The target is the DUF4329 domain-containing protein of Dehalococcoides mccartyi.

Target sequence (residues without a prefix): MEREIGVLICKSHQGRLSAGPPAHGDRDSVKVPVKCPAGTDPVALWHTHPSGSLRLSSTDVQTGKDHQIPYICVSNGKKGSTRCYKIKRD

Starting antibody Fv (heavy chain H: and light chain L:, each numbered sequentially): VH: QVQLVQSGAEVKKPGASVKVSCKASGYTFTKYDLHWVRQAPGQGLEWMGEILLQLDSINYNEKFKSRVTMTRDTSTSTVYMELSSLRSEDTAVYYCARSPPGGPIDLWGQGTTVTVSS VL: DIQMTQSPSSLSASVGDRVTITCRASQGIGKKLAWYQQKPGKAPKLLIYSASNLHTGVPSRFSGSGSGTDFTFTISSLQPEDIATYYCQQYNGDPLTFGQGTKLEIK

Computed backbone of the complex, before any changes:
């Protein structure tokens, strides 16, 4: 059975993107540490949904808000589709 | 009392537009997603789209995307659905409905009957 | 789009009967499946979510099971107030889709 995989995407002030180490979760969730290397800031939290869903969970949304990550992205894996959602700033 | 209260029934001619409102009360409006679902007379339920209130996003059913606009007013806890270029087959009851993000619809408005006739 | 096929389209049963309605998804949806009851002139009402979890206040005679593509809804002992149309609905992918409905009547 496939498990969720999550990756934090970080951006340097020069615009260079980098990915953190993959985190492995269960079939319905994954916990990704929100820690970017010095000189970079989190820009997106990317993860997979083994179910094929491109919809975000309540947990996904709350993680983005809690860590002020601008985007949460989800991939369905099987079809190679990815959807990114912009988190509304409070 | 947790509820969704919709605007009243509408009678329209083909080619016109209709805008239905849905006011939420009794819960934290911005913590949930809002959906629009319609039901033609004697027919099943058809999902039209969702407003993701915690996100800067609206997901439309592709079938309706060219004719439907969904909007929100957070200050009044109200969402709107506008359907343009109406046809007789758009005659239906239009429901607004709520779900937690990624979850099931757990609360429905009372429905708004839209009748499109010559 | 994920198509939901309900069976049967209608059925007639007696008070006390066990009633079974099935729902098949055109692709795997995990357990992201809900069942709704709709009485004439009323909005639908959530009965079961996540395939098998009863929503608050729903009588225990209602139950659901399944995962993936094949799902079953059961009323263990039919009551007169259960006359309604029943819909399954997947919430795994968009567009969200409903089964065509099952109209349940009492003999």
């Amino acid at each position: 059975m496939e498990r969720e995989i999550g990756v934090l995407i970080c951006k340097s002030h020069q615009g260079r993107l980098s990915a953190g180490p993959p985190a492995h979760g269960d079939r319905d969730s994954v916990k990704v540490p929100v820690k970017c290397p010095a000189g970079t800031d989190p820009v997106a939290l990317w993860h997979t949904h083994p179910s094929g869903s491109l919809r975000l969970s309540s947990t996904d949304v709350q993680t983005g808000k809690d860590h002020q990550i601008p985007y949460i992205c989800v991939s369905n894996g099987k079809k190679g589709s990815t959807r990114c959602y912009k988190i509304k700033r409070d | 009392q947790v509820q969704l209260v919709q605007s009243g029934a509408e009678v329209k001619k083909p080619g016109a537009s209709v805008k239905v409102s849905c006011k939420a009360s009794g819960y934290t409006f911005t913590k949930y997603d809002l959906h629009w679902v319609r039901q033609a007379p004697g027919q099943g339920l058809e999902w039209m789209g969702e407003i993701l209130l915690q996100l800067d996003s609206i997901n439309y059913n592709e079938k309706f995307k060219s004719r439907v606009t969904m909007t929100r007013d957070t200050s009044t806890s109200t969402v709107y659905m506008e359907l343009s270029s109406l046809r007789s087959e758009d005659t239906a009851v239009y429901y607004c409905a709520r779900s937690p993000p990624g979850g099931p619809i757990d609360l429905w408005g009372q429905g708004t009957t839209v009748t499109v006739s010559s | 789009d994920i198509q939901m096929t309900q069976s049967p389209s209608s059925l007639s049963a007696s008070v006390g009967d066990r009633v079974t309605i099935t729902c098949r998804a055109s692709q795997g949806i995990g357990k992201k499946l809900a069942w709704y009851q709709q009485k004439p002139g009323k909005a639908p009402k959530l009965l079961i979510y996540s395939a098998s979890n009863l929503h608050t206040g729903v009588p225990s005679r209602f139950s659901g099971s399944g995962s993936g593509t094949d799902f079953t809804f059961t009323i263990s002992s039919l009551q007169p107030e259960d006359i309604a149309t029943y819909y399954c609905q997947q919430y795994n992918g968009d567009p969200l889709t409903f089964g065509q409905g099952t109209k349940l009547e009492i003999k």

All structures and binding changes here are computed predictions, not measurements.

## Candidate 1

What happens if we change H:lysine 31 to aspartate, H:glutamine 54 to isoleucine and H:proline 101 to serine? Computed binding falls sharply. In the starting design, H:Gln54 lies against Val61 and Lys65, and H:Pro101 hydrogen-bonds through its backbone to Ser58. The candidate has no reliable pose, so contacts cannot explain the loss. The start remains our template, the best design so far.

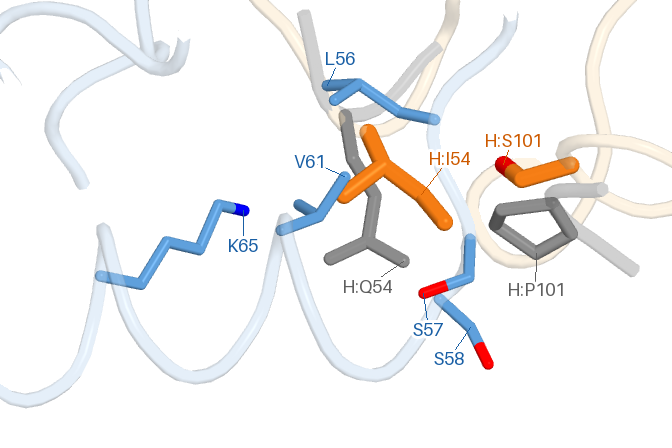
H:glutamine 54 to isoleucine and H:proline 101 to serine, old side chains gray and new ones orange, with target residues including Ser58, Val61 and Lys65 in blue. These views use one predicted model apiece and draw its polar contacts as dashes; the text goes by what most predictions agree on, which may be fewer bonds.

## Candidate 2

How about H:leucine 52 to isoleucine, H:glutamine 54 to asparagine and H:glycine 103 to serine? This candidate is predicted to bind more weakly. The template rests H:Leu52 on Tyr85, while H:Gly103 grazes Arg55. Even conservative edits alter branching and reach, which may matter here, but the new pose is too uncertain to tell.

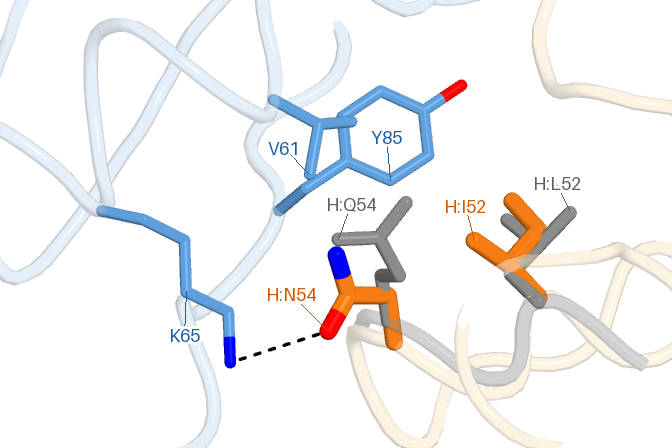
H:glutamine 54 to asparagine and H:leucine 52 to isoleucine, with Val61, Lys65 and Tyr85.

## Candidate 3

What does H:proline 100 to tyrosine do? Computed binding is essentially unchanged. Both residues only brush Ser58, so the larger ring apparently finds no useful surface. The proline stays.

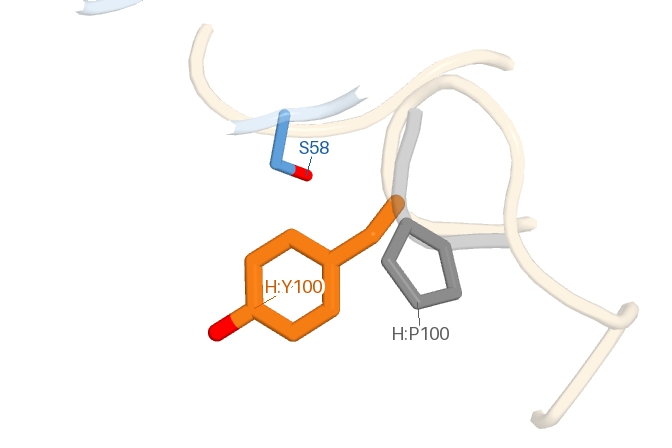
H:proline 100 to tyrosine, with Ser58.

## Candidate 4

What follows from L:aspartate 94 to glutamate with L:leucine 96 to tyrosine? The pair is predicted to destabilize the complex. In the template, L:Asp94 forms a salt bridge with Arg83, and L:Leu96 leans on Arg55. Larger side chains might crowd these arginines, though no dependable pose confirms it.

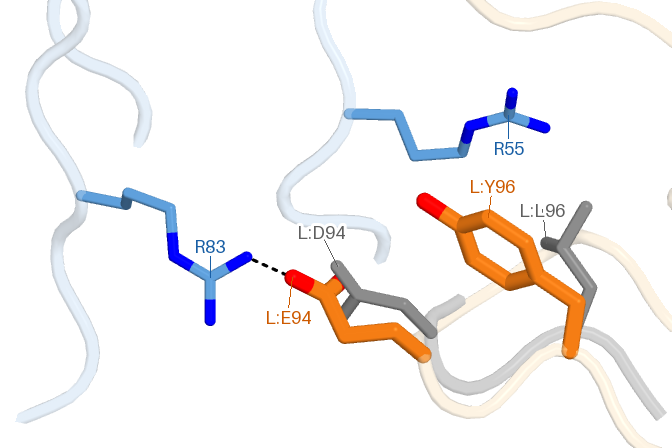
L:aspartate 94 to glutamate and L:leucine 96 to tyrosine, with Arg55 and Arg83.

## Candidate 5

Where do H:leucine 55 to alanine and L:glycine 30 to aspartate take us? To a predicted gain. H:Leu55 touches Leu56, Val61, Tyr85 and Ile87, whereas alanine keeps only Tyr85. L:Asp30 makes a salt bridge to Arg27, where glycine has no steady partner.

New hydrogen bonds also join H:Gln54 to Lys65 and the H:Gly102 backbone to Arg55. Perhaps the smaller side chain lets the loops settle, but we cannot separate that from the added charge. Both edits enter the template.

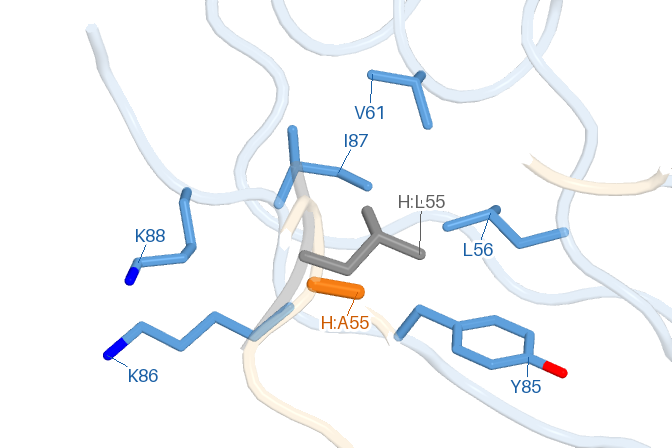
H:leucine 55 to alanine, with Leu56, Val61, Tyr85 and Ile87.

## Candidate 6

What would you expect from H:serine 57 to tyrosine? Computed binding goes up. Serine makes no lasting contact, but tyrosine lies against Arg83 and Tyr85 on a target strand and hydrogen-bonds to Arg83. Its ring probably suits these flat side chains, while its hydroxyl offers a polar partner. We carry it forward.

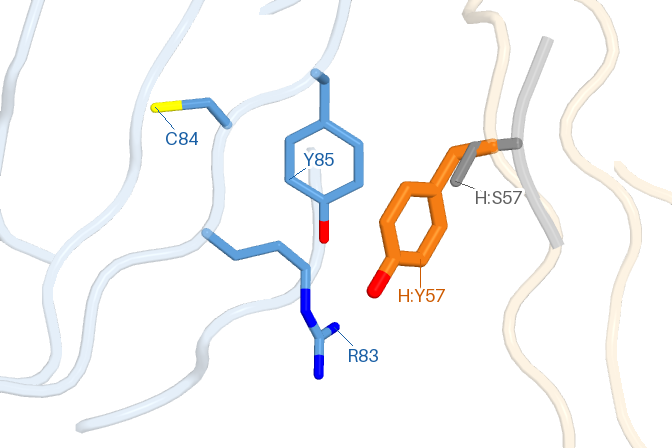
H:serine 57 to tyrosine, with Arg83, Cys84 and Tyr85.

## Candidate 7

What if we change H:glutamine 54 to glycine and L:aspartate 30 to glycine? The predicted loss is large. H:Gly54 gives up the packing against Val61, the hydrogen bond to Lys65 and the backbone pairing with Lys88. The pose shifts, taking H:Leu52 and H:Ala55 off Tyr85 and breaking the backbone bond from H:Asp56 to Lys86.

Since L:Asp30 by now only skims Arg27 and Ser51, a loosened heavy-chain loop is the likelier cause, though neither edit is tested alone.

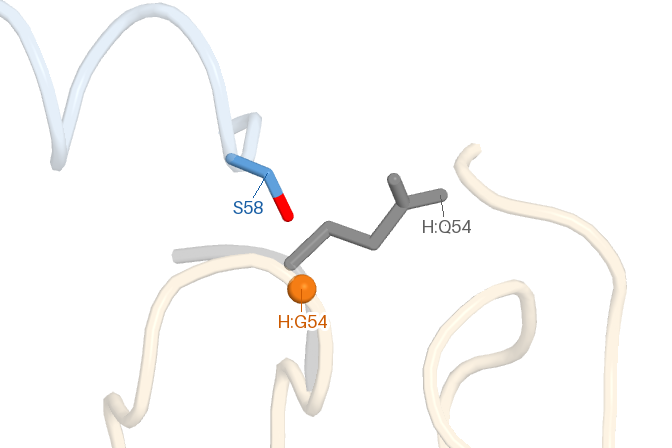
H:glutamine 54 to glycine, with Ser58 and the old binder laid onto the new pose.

## Candidate 8

How do H:glycine 103 to aspartate, L:tyrosine 91 to arginine and L:asparagine 92 to aspartate fare? Computed binding goes down. L:Arg91 loses tyrosine's backbone hydrogen bond to Arg55, L:Asp92 loses the bond to Ser51's backbone, and H:Asp103 hardly reaches Ser58. H:Pro101 and H:Gly102 also shed contacts, suggesting a poorer fit along this target loop.

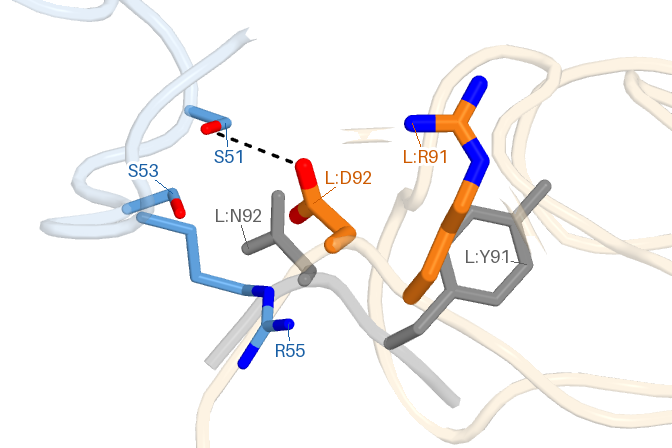
L:asparagine 92 to aspartate and L:tyrosine 91 to arginine, with Ser51, Ser53 and Arg55.

## Candidate 9

What comes of H:aspartate 56 to glutamate? Predicted binding holds about level. The longer side chain adds packing against Lys86 and Lys88, while the backbone bond to Lys86 persists. That bond, available to either residue, may be what counts. The template is unchanged.

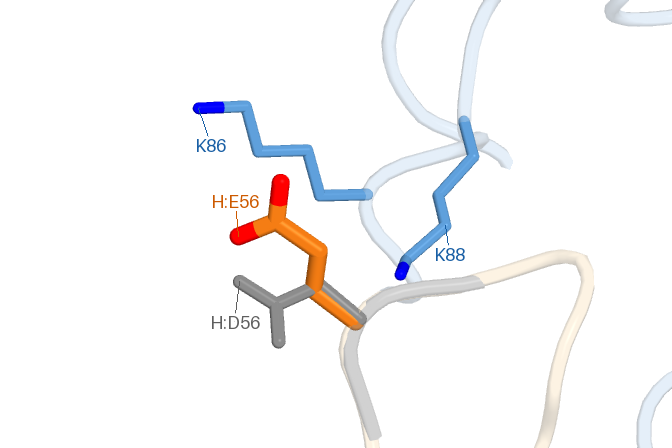
H:aspartate 56 to glutamate, with Lys86 and Lys88.

## Candidate 10

And H:serine 99 to arginine with H:glycine 102 to asparagine? They are predicted to destabilize the complex severely. The template's H:Gly102 backbone bonds to Arg55 and Leu56, a close approach that may leave no room for a side chain. H:Arg99 could also bring positive charge near Arg55. Without a trustworthy pose, both ideas remain conjecture.

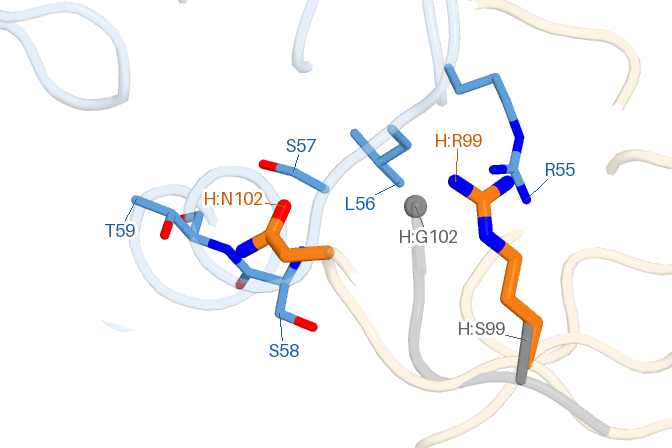
H:glycine 102 to asparagine and H:serine 99 to arginine, laid onto the template's pose, with Arg55 through Thr59.

## Candidate 11

What is the effect of L:asparagine 92 to leucine? Computed binding scarcely moves. Leucine trades the hydrogen bonds to Ser51 for packing against Ser51 and Ser53, and keeps the backbone bond to Ser53. The exchange appears even, and asparagine stays.

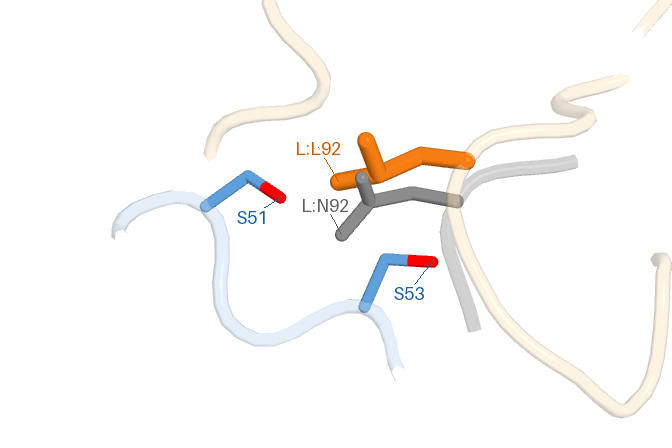
L:asparagine 92 to leucine, with Ser51 and Ser53.

## Candidate 12

What if we combine H:aspartate 56 to glutamate, H:proline 101 to threonine and L:glycine 93 to serine? The candidate is predicted to bind more tightly. H:Thr101 keeps the backbone pairing with Ser58 but packs against Leu56 instead of Ser58. H:Glu56 again lies along Lys86 and Lys88, and L:Ser93 just reaches Arg55.

Elsewhere, H:Ala55 meets Ile87 and L:Asp94 gains a salt bridge to Arg55, which loses its bonds to the H:Gly102 and L:Tyr91 backbones. Glutamate alone is neutral, so the gain presumably needs at least one of the other edits. All three join the template.

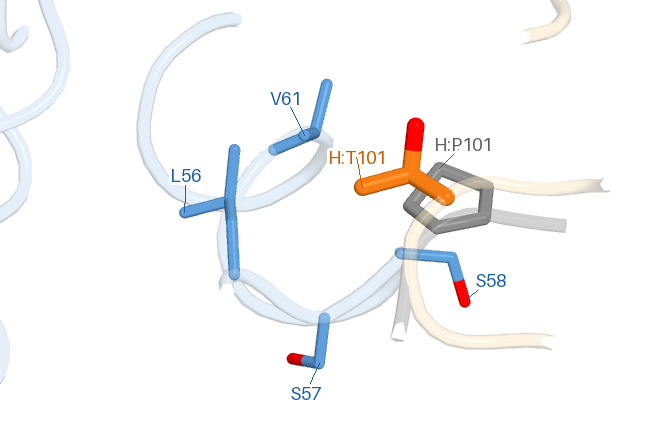
H:proline 101 to threonine, with Leu56, Ser57, Ser58 and Val61.

## Candidate 13

How does the complex respond to H:glutamine 54 to isoleucine, L:aspartate 30 to phenylalanine and L:tyrosine 91 to histidine? With a predicted loss. Isoleucine retains the Val61 and Lys88 contacts, but its nonpolar side chain cannot hydrogen-bond to Lys65. H:Thr101 also lets go of Ser58 and Val61. L:Phe30 settles against Arg27 and Ser51, apparently without compensating, and L:His91, like tyrosine, merely grazes Arg55.

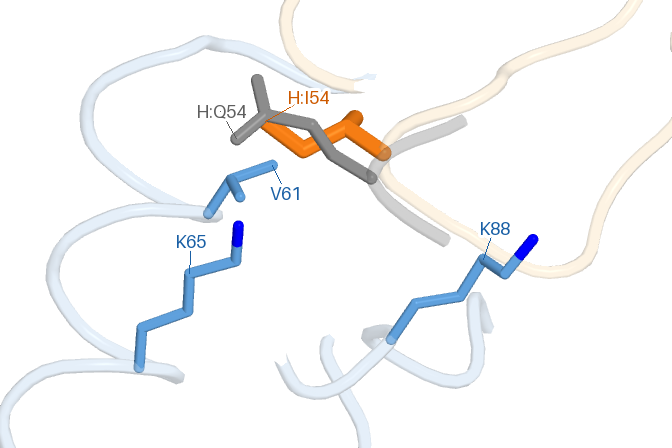
H:glutamine 54 to isoleucine, with Val61, Lys65 and Lys88.

## Candidate 14

What about H:alanine 55 to leucine with L:asparagine 92 to leucine? The pair is predicted to bind more weakly. Yet H:Leu55 adds packing against Leu56 and Tyr85, and L:Leu92 against Ser51 and Ser53, so contacts alone do not explain it. L:Leu92 is neutral on an earlier template, which points tentatively to bulk at H:55, consistent with candidate 5.

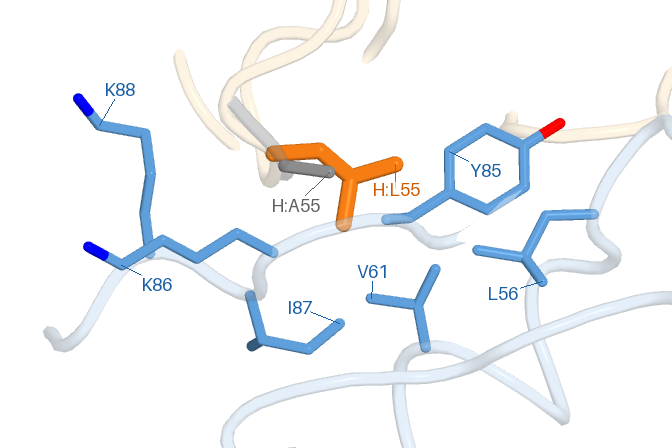
H:alanine 55 to leucine, with Leu56, Val61, Tyr85 and Ile87.

## Candidate 15

What do we get from H:tyrosine 57 to glutamate, H:threonine 101 to alanine and L:asparagine 92 to phenylalanine? Computed binding drops steeply. H:Glu57 still touches Tyr85 but loses Arg83, despite their opposite charges. H:Ala101 bonds to Ser58 but no longer packs against Leu56, Ser57 or Val61. These losses seem to outweigh L:Phe92's packing along Ser51 to Ser53 and new salt bridges to Lys86 and Arg27.

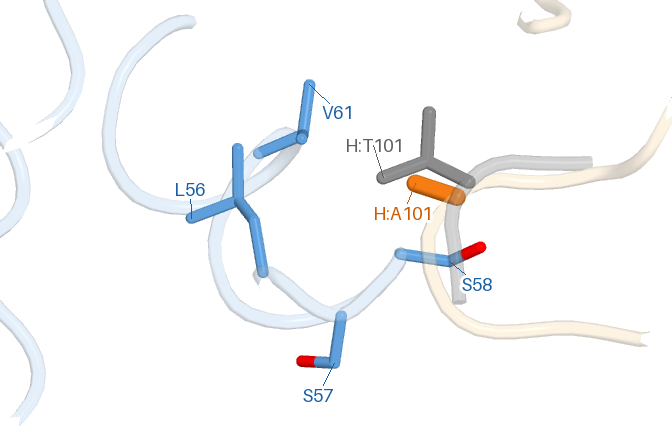
H:threonine 101 to alanine, with Leu56, Ser57, Ser58 and Val61.

## What the predictions favor

The best design is candidate 12, carrying H:Ala55, H:Glu56, H:Tyr57, H:Thr101, L:Asp30 and L:Ser93. It is predicted to bind far more tightly than the start, with moderate confidence in the modelled interface.

Its sequence: VH: QVQLVQSGAEVKKPGASVKVSCKASGYTFTKYDLHWVRQAPGQGLEWMGEILLQAEYINYNEKFKSRVTMTRDTSTSTVYMELSSLRSEDTAVYYCARSPTGGPIDLWGQGTTVTVSS VL: DIQMTQSPSSLSASVGDRVTITCRASQGIDKKLAWYQQKPGKAPKLLIYSASNLHTGVPSRFSGSGSGTDFTFTISSLQPEDIATYYCQQYNSDPLTFGQGTKLEIK

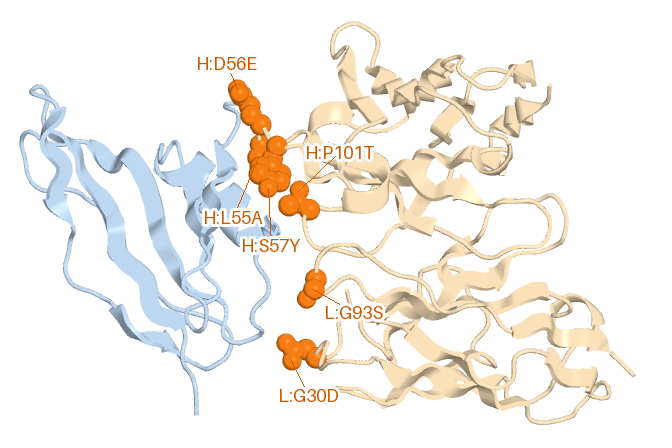
The final complex, target pale blue and binder pale orange, with side chains that differ from the start as orange spheres.

Along the target's Arg83 to Lys88 stretch, the predictions favor backbone pairing from H:54 and H:56, with glutamine at H:54 to reach Lys65 and either acidic residue at H:56. Tyrosine at H:57 is the only gain traced to a single edit, while a small side chain at H:55 is a likely preference.

Around Arg55 to Val61, they favor acidic partners for Arg55 at H:Glu50 and L:Asp94, nonpolar packing from L:Leu96 and H:Leu52, and a compact residue such as threonine at H:101. L:92 accepts asparagine or leucine, both keeping the backbone bond to Ser53.

On the less certain evidence of combined edits, the predictions argue against replacing H:Gln54 or H:Tyr57, and against enlarging H:Ala55, H:Ser99, H:Gly102, H:Gly103, L:Asp94 or L:Leu96.